# Designing a nanobody against an acyl carrier protein

The target is the acyl carrier protein of Jatrophihabitans sp.

Target sequence: MPDDVRAFLVSSLREMNYAVDTLDDATTLGPAGLNLETLALADLLMRVEERYDIRFAEDESAEFALMSFGELTDAVVERVAPATGSRQR

Starting nanobody, numbered sequentially along the chain: QVQLVETGGGLVQAGGSLRLSCAASGSTASRYNYGWFRQAPGKEREFVATILRLLAFTYYADSVKGRFTISRDNGKNMVYLQMHSLKPEDTAIYYCAAATRLITESGERVDYWGQGTQVTVSS

Backbone model:
């Protein structure tokens, strides 16, 4: 599950023409990192919604712009698998 | 499935204002992003504006920025394009567009198009 989500996010970013070869969990989404513009972030989140059949609130998405890639991955994992003990031991 | 019907086109003098409406119908209309494209005679269809479901984000072509405003009323499944300071070069057929993914300037990801409404700006 976390590896699946991470792989999907990487694949999506590659399709959107972002440089993913040096991407790691500490890479920020903002200008110091991927420089993911607001429009590109919305695109990424819509891909996640479709892939995992989830829905982000219209206004909560702004919080994702401040995250690192690792934080984004964790937030998505939490949204797709909240019902089980999938937390790290 | 989403069906789109544009209204509000017409003839207007340069400097004038006009509001276009797009009625979106279908059980999943609330899950779509919407946009407006336009096509002038002898030109390719060009992007005008989009309104995303997420981030309350709107995005405009440079040629209309500051003059046009896109908005939506989810309760009525209506999308609007408010146009101010109209110029003769705004003359075109205006199309409403819907997509589950991001609407790009190319329009390649658009899932549904309306029939269009004519806007004519006289000098």
């Amino acid at each position: 599950m976390p590896d699946d989500v991470r792989a999907f996010l990487v694949s999506s970013l590659r399709e959107m023409n972002y440089a993913v070869d040096t991407l790691d969990d500490a890479t920020t989404l903002g200008p110091a990192g991927l420089n993911l513009e607001t429009l590109a972030l919305a695109d990424l989140l819509m891909r996640v919604e479709e892939r995992y059949d989830i829905r982000f609130a219209e206004d909560e998405s702004a919080e994702f712009a401040l995250m690192s890639f690792g934080e984004l991955t964790d937030a998505v994992v939490e949204r797709v698998a909240p019902a089980t003990g999938s937390r790290q031991r | 499935q989403v069906q789109l019907v544009e209204t509000g086109g017409g003839l207007v003098q340069a400097g004038g204002s006009l509001r276009l409406s797009c009625a979106a119908s279908g059980s999943t209309a609330s899950r779509y992003n919407y946009g407006w494209f336009r096509q002038a005679p002898g030109k390719e269809r060009e992007f005008v504006a989009t309104i995303l479901r997420l981030l309350a984000f709107t995005y405009y072509a440079d040629s209309v920025k500051g003059r046009f405003t896109i908005s939506r009323d989810n309760g009525k499944n209506m999308v609007y394009l408010q146009m101010h300071s109209l110029k003769p070069e705004d003359t075109a057929i205006y199309y409403c567009a819907a997509a589950t993914r991001l609407i790009t300037e190319s329009g390649e990801r658009v899932d549904y198009w309306g029939q269009g409404t004519q806007v004519t700006v006289s000098s």

All structures and effects on binding described here are computed, not measured.

## 1. Positions 31, 53 and 55

The first candidate has lysine in place of Arg31 in CDR1, with threonine in place of Arg53 and proline in place of Leu55 in CDR2. Both arginines lie near target Arg55, and Arg53 forms a salt bridge with target Glu49. Leu55 rests against target Thr38, Leu41, Ala42, Ser61 and Ala62.

The candidate ranks lower than the starting design, which remains the incumbent, or best so far. The model cannot place it reliably. Losing the salt bridge or constraining the loop with proline could be responsible, but the effects cannot be separated.

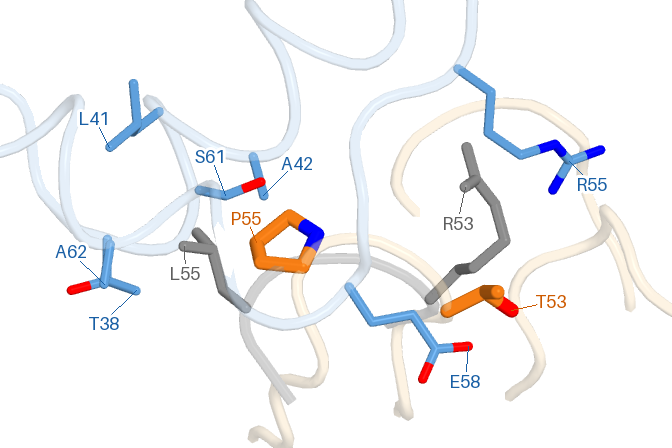
Proline in place of Leu55 and threonine in place of Arg53, overlaid on the earlier pose near target Leu41, Ala42 and Arg55, with old side chains gray, new ones orange and target residues blue. Dashes in these pictures mark polar contacts in a single prediction; the text follows the consensus of the predictions, so the two can differ.

## 2. Position 33

Next comes valine in place of Asn33, a CDR1 residue that touches target Met46.

The mutation is predicted to be deleterious, and no dependable pose emerges. A hydrophobic neighbor might seem to suit methionine, but valine's branching or lack of a polar amide may fit this site poorly.

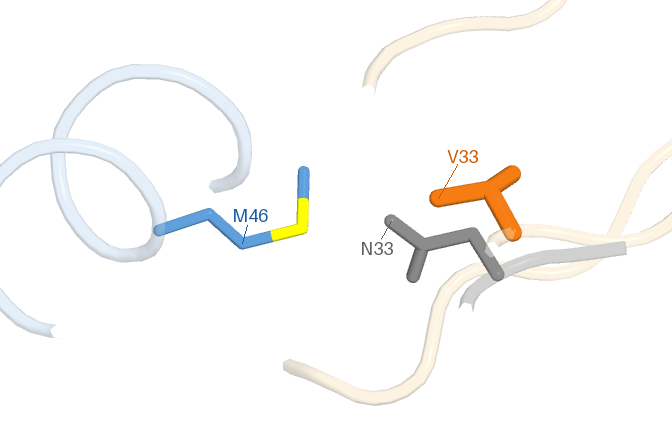
Valine in place of Asn33, beside target Met46.

## 3. Position 53

Asparagine in place of Arg53 alters only the residue that pairs with target Glu49 and lies near target Arg55.

By the model, this candidate is less likely to bind, and its placement is uncertain. Asparagine is short and neutral, so the result suggests that the salt bridge is worth more than relief from the nearby positive charge.

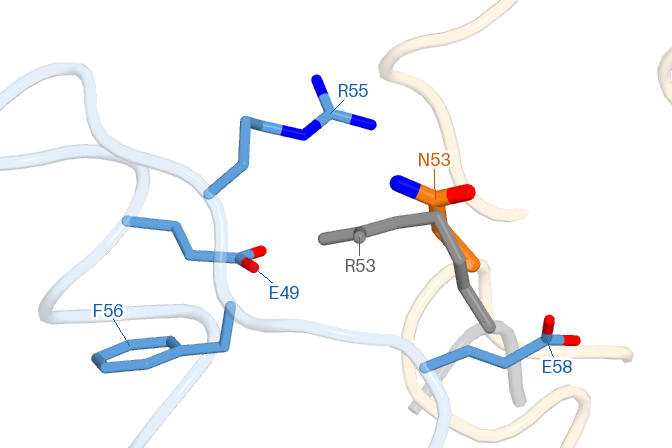
Asparagine in place of Arg53, with target Glu49, Arg55, Phe56 and Glu58.

## 4. Position 59

Phenylalanine in place of Tyr59 removes a hydroxyl from a CDR2 residue that has no persistent contact with the target.

The mutation is predicted to be neutral, and the incumbent stays. Phenylalanine makes no lasting contact either, so the hydroxyl appears to matter little here.

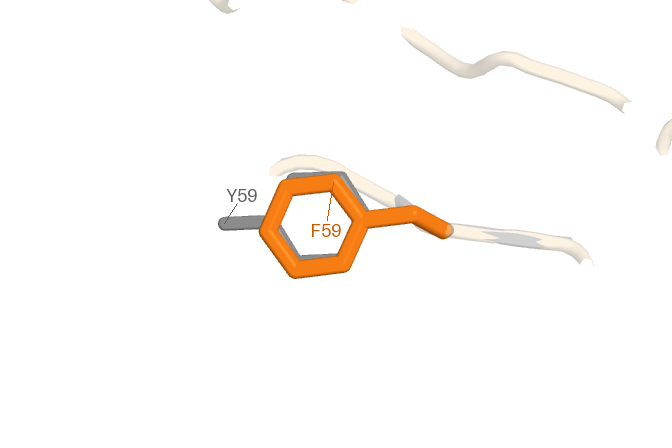
Phenylalanine in place of Tyr59, with the old binder overlaid on the new pose.

## 5. Position 55

This candidate puts phenylalanine in place of Leu55, which sits among target Thr38, Leu41, Ala42, Ser61 and Ala62.

It ranks higher and becomes the incumbent. Phe55 trades the contact with target Ala62 for one with Leu45, and its backbone hydrogen-bonds to that of target Glu58. The larger ring probably fills this mostly nonpolar patch between helices more completely.

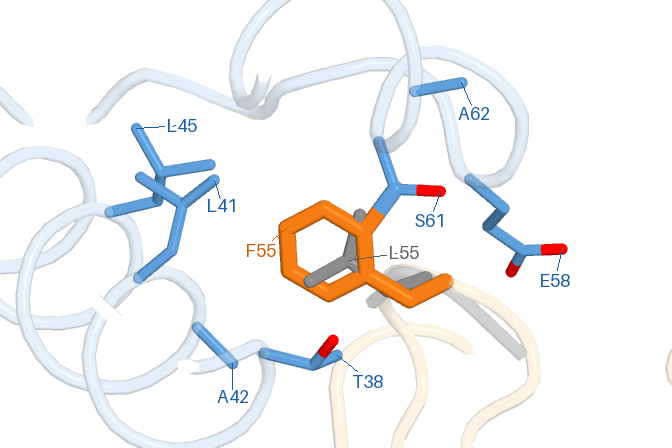
Phenylalanine in place of Leu55, among target Leu41, Ala42, Leu45, Glu58 and Ser61.

## 6. Positions 30, 53 and 101

Three mutations arrive together: aspartate in place of Ser30, alanine in place of Arg53 and leucine in place of Arg101. Ser30, in CDR1, grazes target Glu58. Besides pairing with target Glu49, Arg53 now touches Glu58 and hydrogen-bonds to the Phe56 backbone. Arg101, in CDR3, lies against target Arg47 and forms a salt bridge with Glu50.

The combination is predicted to diminish binding greatly and yields no reliable pose. Removing the partners of both glutamates is a plausible cause, though no single mutation can be blamed.

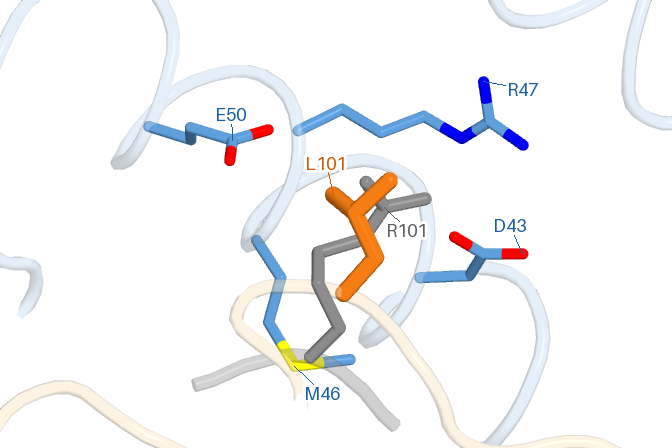
Leucine in place of Arg101, with target Asp43, Met46, Arg47 and Glu50.

## 7. Positions 53, 56 and 57

Here CDR2 takes leucine in place of Arg53, arginine in place of Ala56 and valine in place of Phe57. Arg53 engages target Glu49, Phe56 and Glu58, Ala56 brushes target Glu58, and Phe57 covers target Thr38 and Leu39.

The candidate ranks lower. Leu53 touches target Glu58 and Arg56 forms a salt bridge with it, but the bonds to Glu49 and Phe56 are gone, and Val57 hardly reaches Thr38 and Leu39. The new ion pair apparently cannot offset those losses.

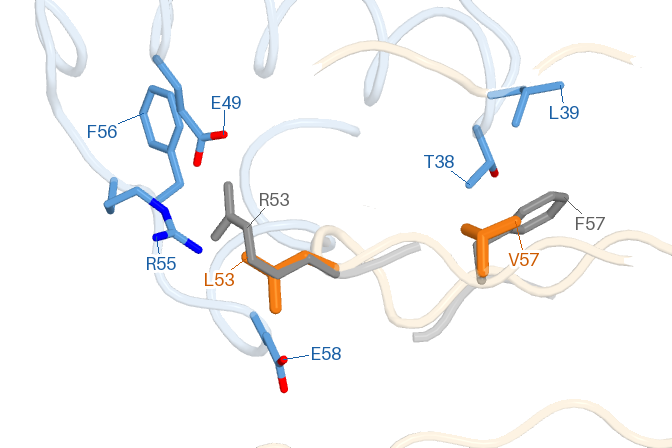
Leucine in place of Arg53 and valine in place of Phe57, with target Thr38, Leu39, Glu49 and Glu58.

## 8. Position 101

The sole mutation is histidine in place of Arg101, the partner of target Glu50 and neighbor of target Arg47.

The model finds this candidate much less likely to bind and cannot settle on a pose. Histidine is shorter and mostly uncharged at neutral pH, so it probably cannot sustain the salt bridge.

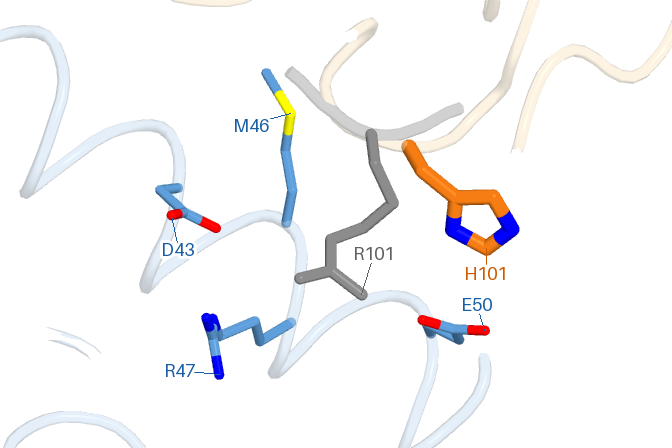
Histidine in place of Arg101, near target Arg47 and Glu50.

## 9. Position 31

Aspartate in place of Arg31 reverses the charge of a side chain lying against target Arg55.

This is predicted to boost binding, and Asp31 joins Phe55 in the incumbent. The aspartate only skims target Arg55, so the gain likely comes from removing repulsion, perhaps helped by longer-range attraction.

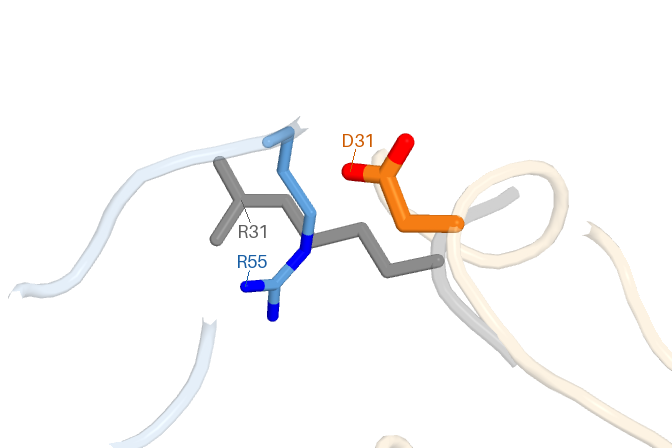
Aspartate in place of Arg31, beside target Arg55.

## 10. Position 103

Valine in place of Ile103 trims a CDR3 residue that makes no consistent contact with the target.

The candidate ranks about level with the incumbent and is not kept. Valine also stays off the target, which fits the lack of effect.

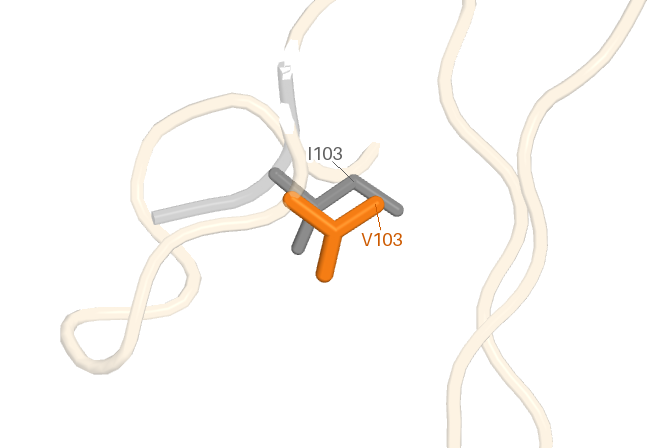
Valine in place of Ile103, with no target residue near enough to draw.

## 11. Positions 31, 53 and 101

This candidate carries tyrosine in place of Asp31, lysine in place of Arg53 and tryptophan in place of Arg101. Asp31 lightly touches target Arg55, while Arg53 bonds to target Glu49 and the Phe56 backbone. Arg101 pairs with target Glu50 and leans on Met46 and Arg47.

The set is predicted to be strongly deleterious, leaving no trustworthy pose to inspect. Tryptophan cannot form a salt bridge, lysine keeps arginine's charge but not its hydrogen-bonding geometry, and tyrosine removes a negative charge near target Arg55. Any of these may contribute.

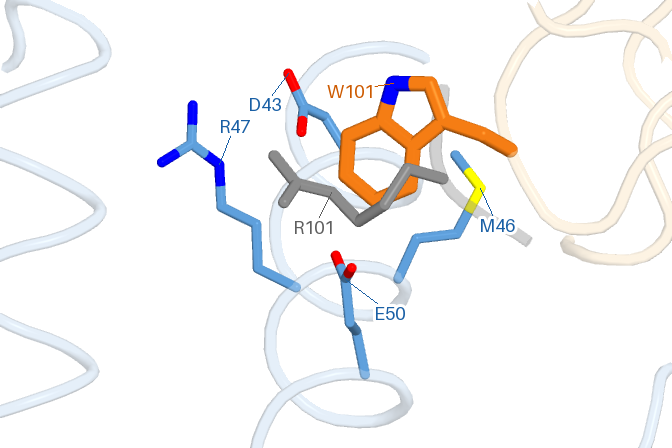
Tryptophan in place of Arg101, with target Met46, Arg47 and Glu50.

## 12. Positions 57, 106 and 109

Proline in place of Phe57 comes with two CDR3 mutations, aspartate in place of Ser106 and alanine in place of Arg109. Phe57 rests on target Thr38 and Leu39, Ser106 has no regular partner, and Arg109 forms a salt bridge with target Glu50.

The candidate ranks far higher, and all three mutations pass into the incumbent. Pro57 touches target Thr38, Leu39 and now Ala42, while Asp106 and Ala109 make no stable contact. Elsewhere, Asp31 gains a salt bridge with target Arg55, Asn33 meets target Met46 again, and Leu52 reaches target Leu39. Arg53 loses its hydrogen bond to target Phe56, and Arg101 packs less closely but still pairs with target Glu50.

Proline may let CDR2 seat more snugly, or the CDR3 mutations may shift the approach. The credit belongs to the set.

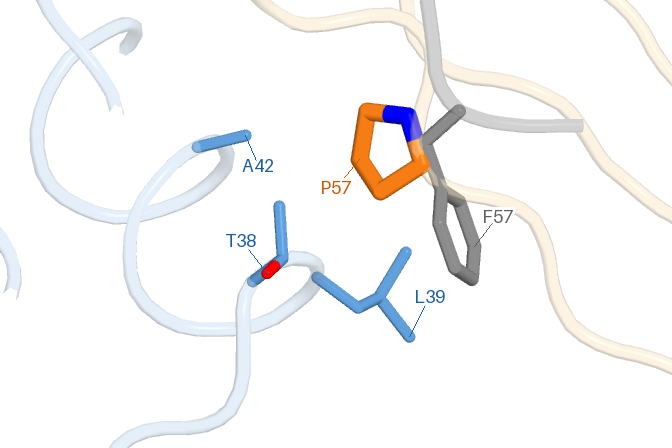
Proline in place of Phe57, against target Thr38, Leu39 and Ala42.

## 13. Positions 54, 55 and 56

CDR2 now receives valine in place of Leu54, tryptophan in place of Phe55 and lysine in place of Ala56. Leu54 nestles among target Ala42, Leu45, Met46 and Phe56. Phe55 contacts target Leu41, Ala42, Leu45, Glu58, Glu60 and Ser61, and Ala56 just reaches Glu58.

Predicted binding diminishes sharply. Trp55 keeps the ring's packing partners and adds target Phe64, with a hydrogen bond to the Ala57 backbone replacing the one to Glu58. Lys56 remains peripheral. However, Val54 loses target Leu45 and Phe56, and Arg53 leaves target Met46. Poorer packing around position 54 is a reasonable suspect, although tryptophan's bulk could also matter.

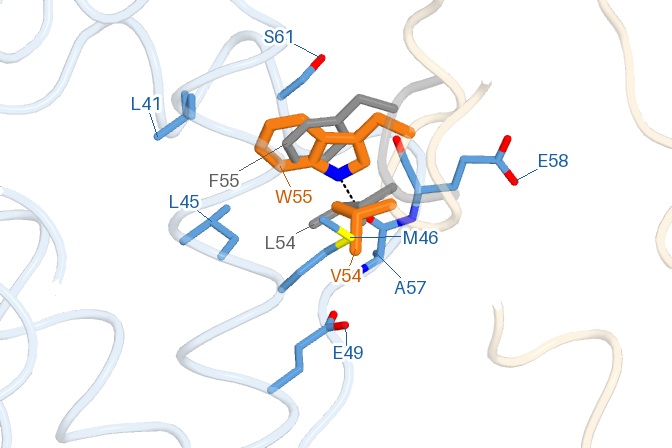
Tryptophan in place of Phe55 and valine in place of Leu54, with target Leu41, Leu45, Met46 and Ala57.

## 14. Position 55

Lysine in place of Phe55 puts a flexible, charged chain where the ring meets target Leu41, Ala42 and Leu45.

By the model, binding becomes far less likely. Lys55 makes backbone hydrogen bonds with target Glu58 and Ser61 and touches Asp59, but abandons the nonpolar patch. Binder Leu52 and Leu54 also lose some packing. New hydrogen bonds from binder Arg53 and Asn74 seem a poor exchange for hydrophobic burial.

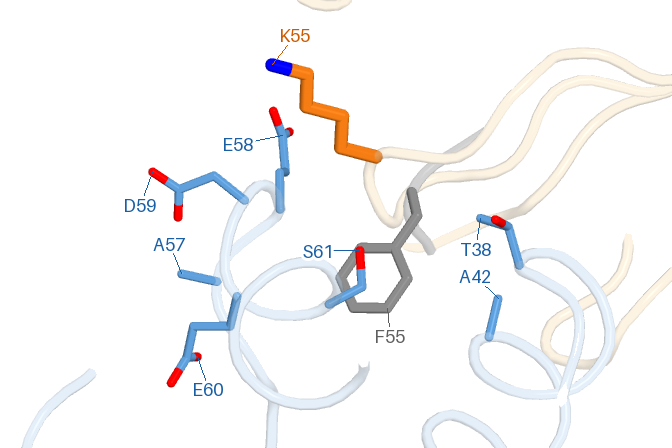
Lysine in place of Phe55, with target Ala42, Glu58, Asp59 and Ser61.

## 15. Position 30

Glycine in place of Ser30 removes a CDR1 side chain that has no sustained target contact in the incumbent.

The prediction is neutral, so serine stays. Glycine makes no lasting contact either, suggesting that the interface asks little of this position.

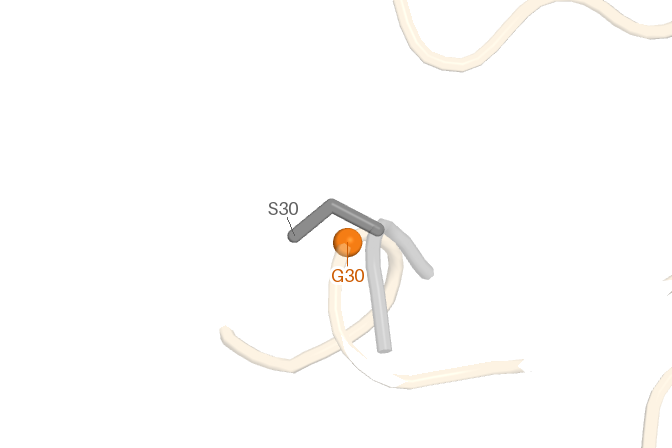
Glycine in place of Ser30, with no target residue close enough to show.

## 16. Position 55

Asparagine in place of Phe55 sets a small amide where the ring spans the patch between target Leu41, Leu45 and Ser61.

The candidate ranks far lower. Asn55 retains only a backbone hydrogen bond with target Glu58. Binder Arg53, Leu54 and Asn74 gain contacts along that target loop, but Asp31 loses its salt bridge, and Leu52 and Arg53 lose packing on the helix. As with lysine, a polar residue seems unable to anchor CDR2 on the nonpolar surface.

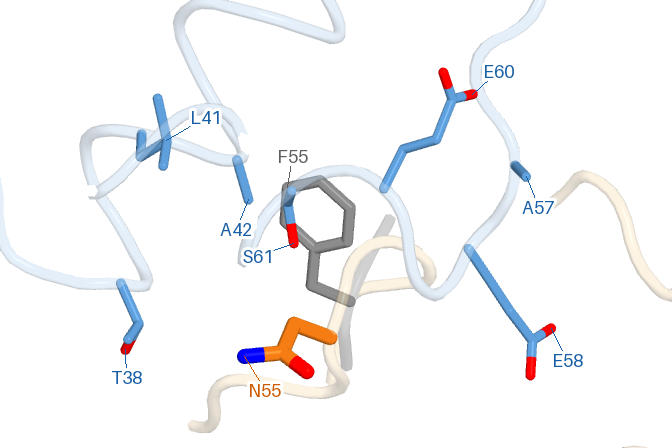
Asparagine in place of Phe55, with target Leu41, Ala42, Glu58 and Ser61.

## The final design and what the target wants

The best design is candidate 12, which differs from the start by Asp31, Phe55, Pro57, Asp106 and Ala109. It ranks far higher than the starting nanobody, and its interface is predicted with moderate confidence.

Final sequence: QVQLVETGGGLVQAGGSLRLSCAASGSTASDYNYGWFRQAPGKEREFVATILRLFAPTYYADSVKGRFTISRDNGKNMVYLQMHSLKPEDTAIYYCAAATRLITEDGEAVDYWGQGTQVTVSS

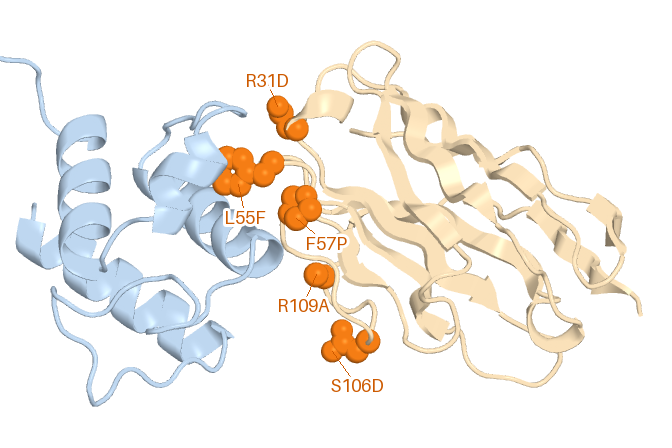
The final complex, with the target pale blue, the binder pale orange and the side chains that differ from the start as orange spheres.

The predictions favor a hydrophobic CDR2 laid against the target helix bearing Leu39, Ala42, Leu45 and Met46. At binder position 55, phenylalanine is preferred to leucine and strongly preferred to lysine or asparagine. Leu52, Leu54 and Pro57 extend that surface, with Asn33, Tyr59 and Leu102 around it. Proline's benefit is seen only together with Asp106 and Ala109.

Around this core, the predictions favor complementary charges: Arg53 for target Glu49, Arg101 for target Glu50, and aspartate at position 31 for target Arg55. They are indifferent to the small changes tried at positions 30, 59 and 103. They argue against replacing Arg53 or Arg101, putting valine at 33 or a polar side chain at 55 and, less certainly, shortening Leu54.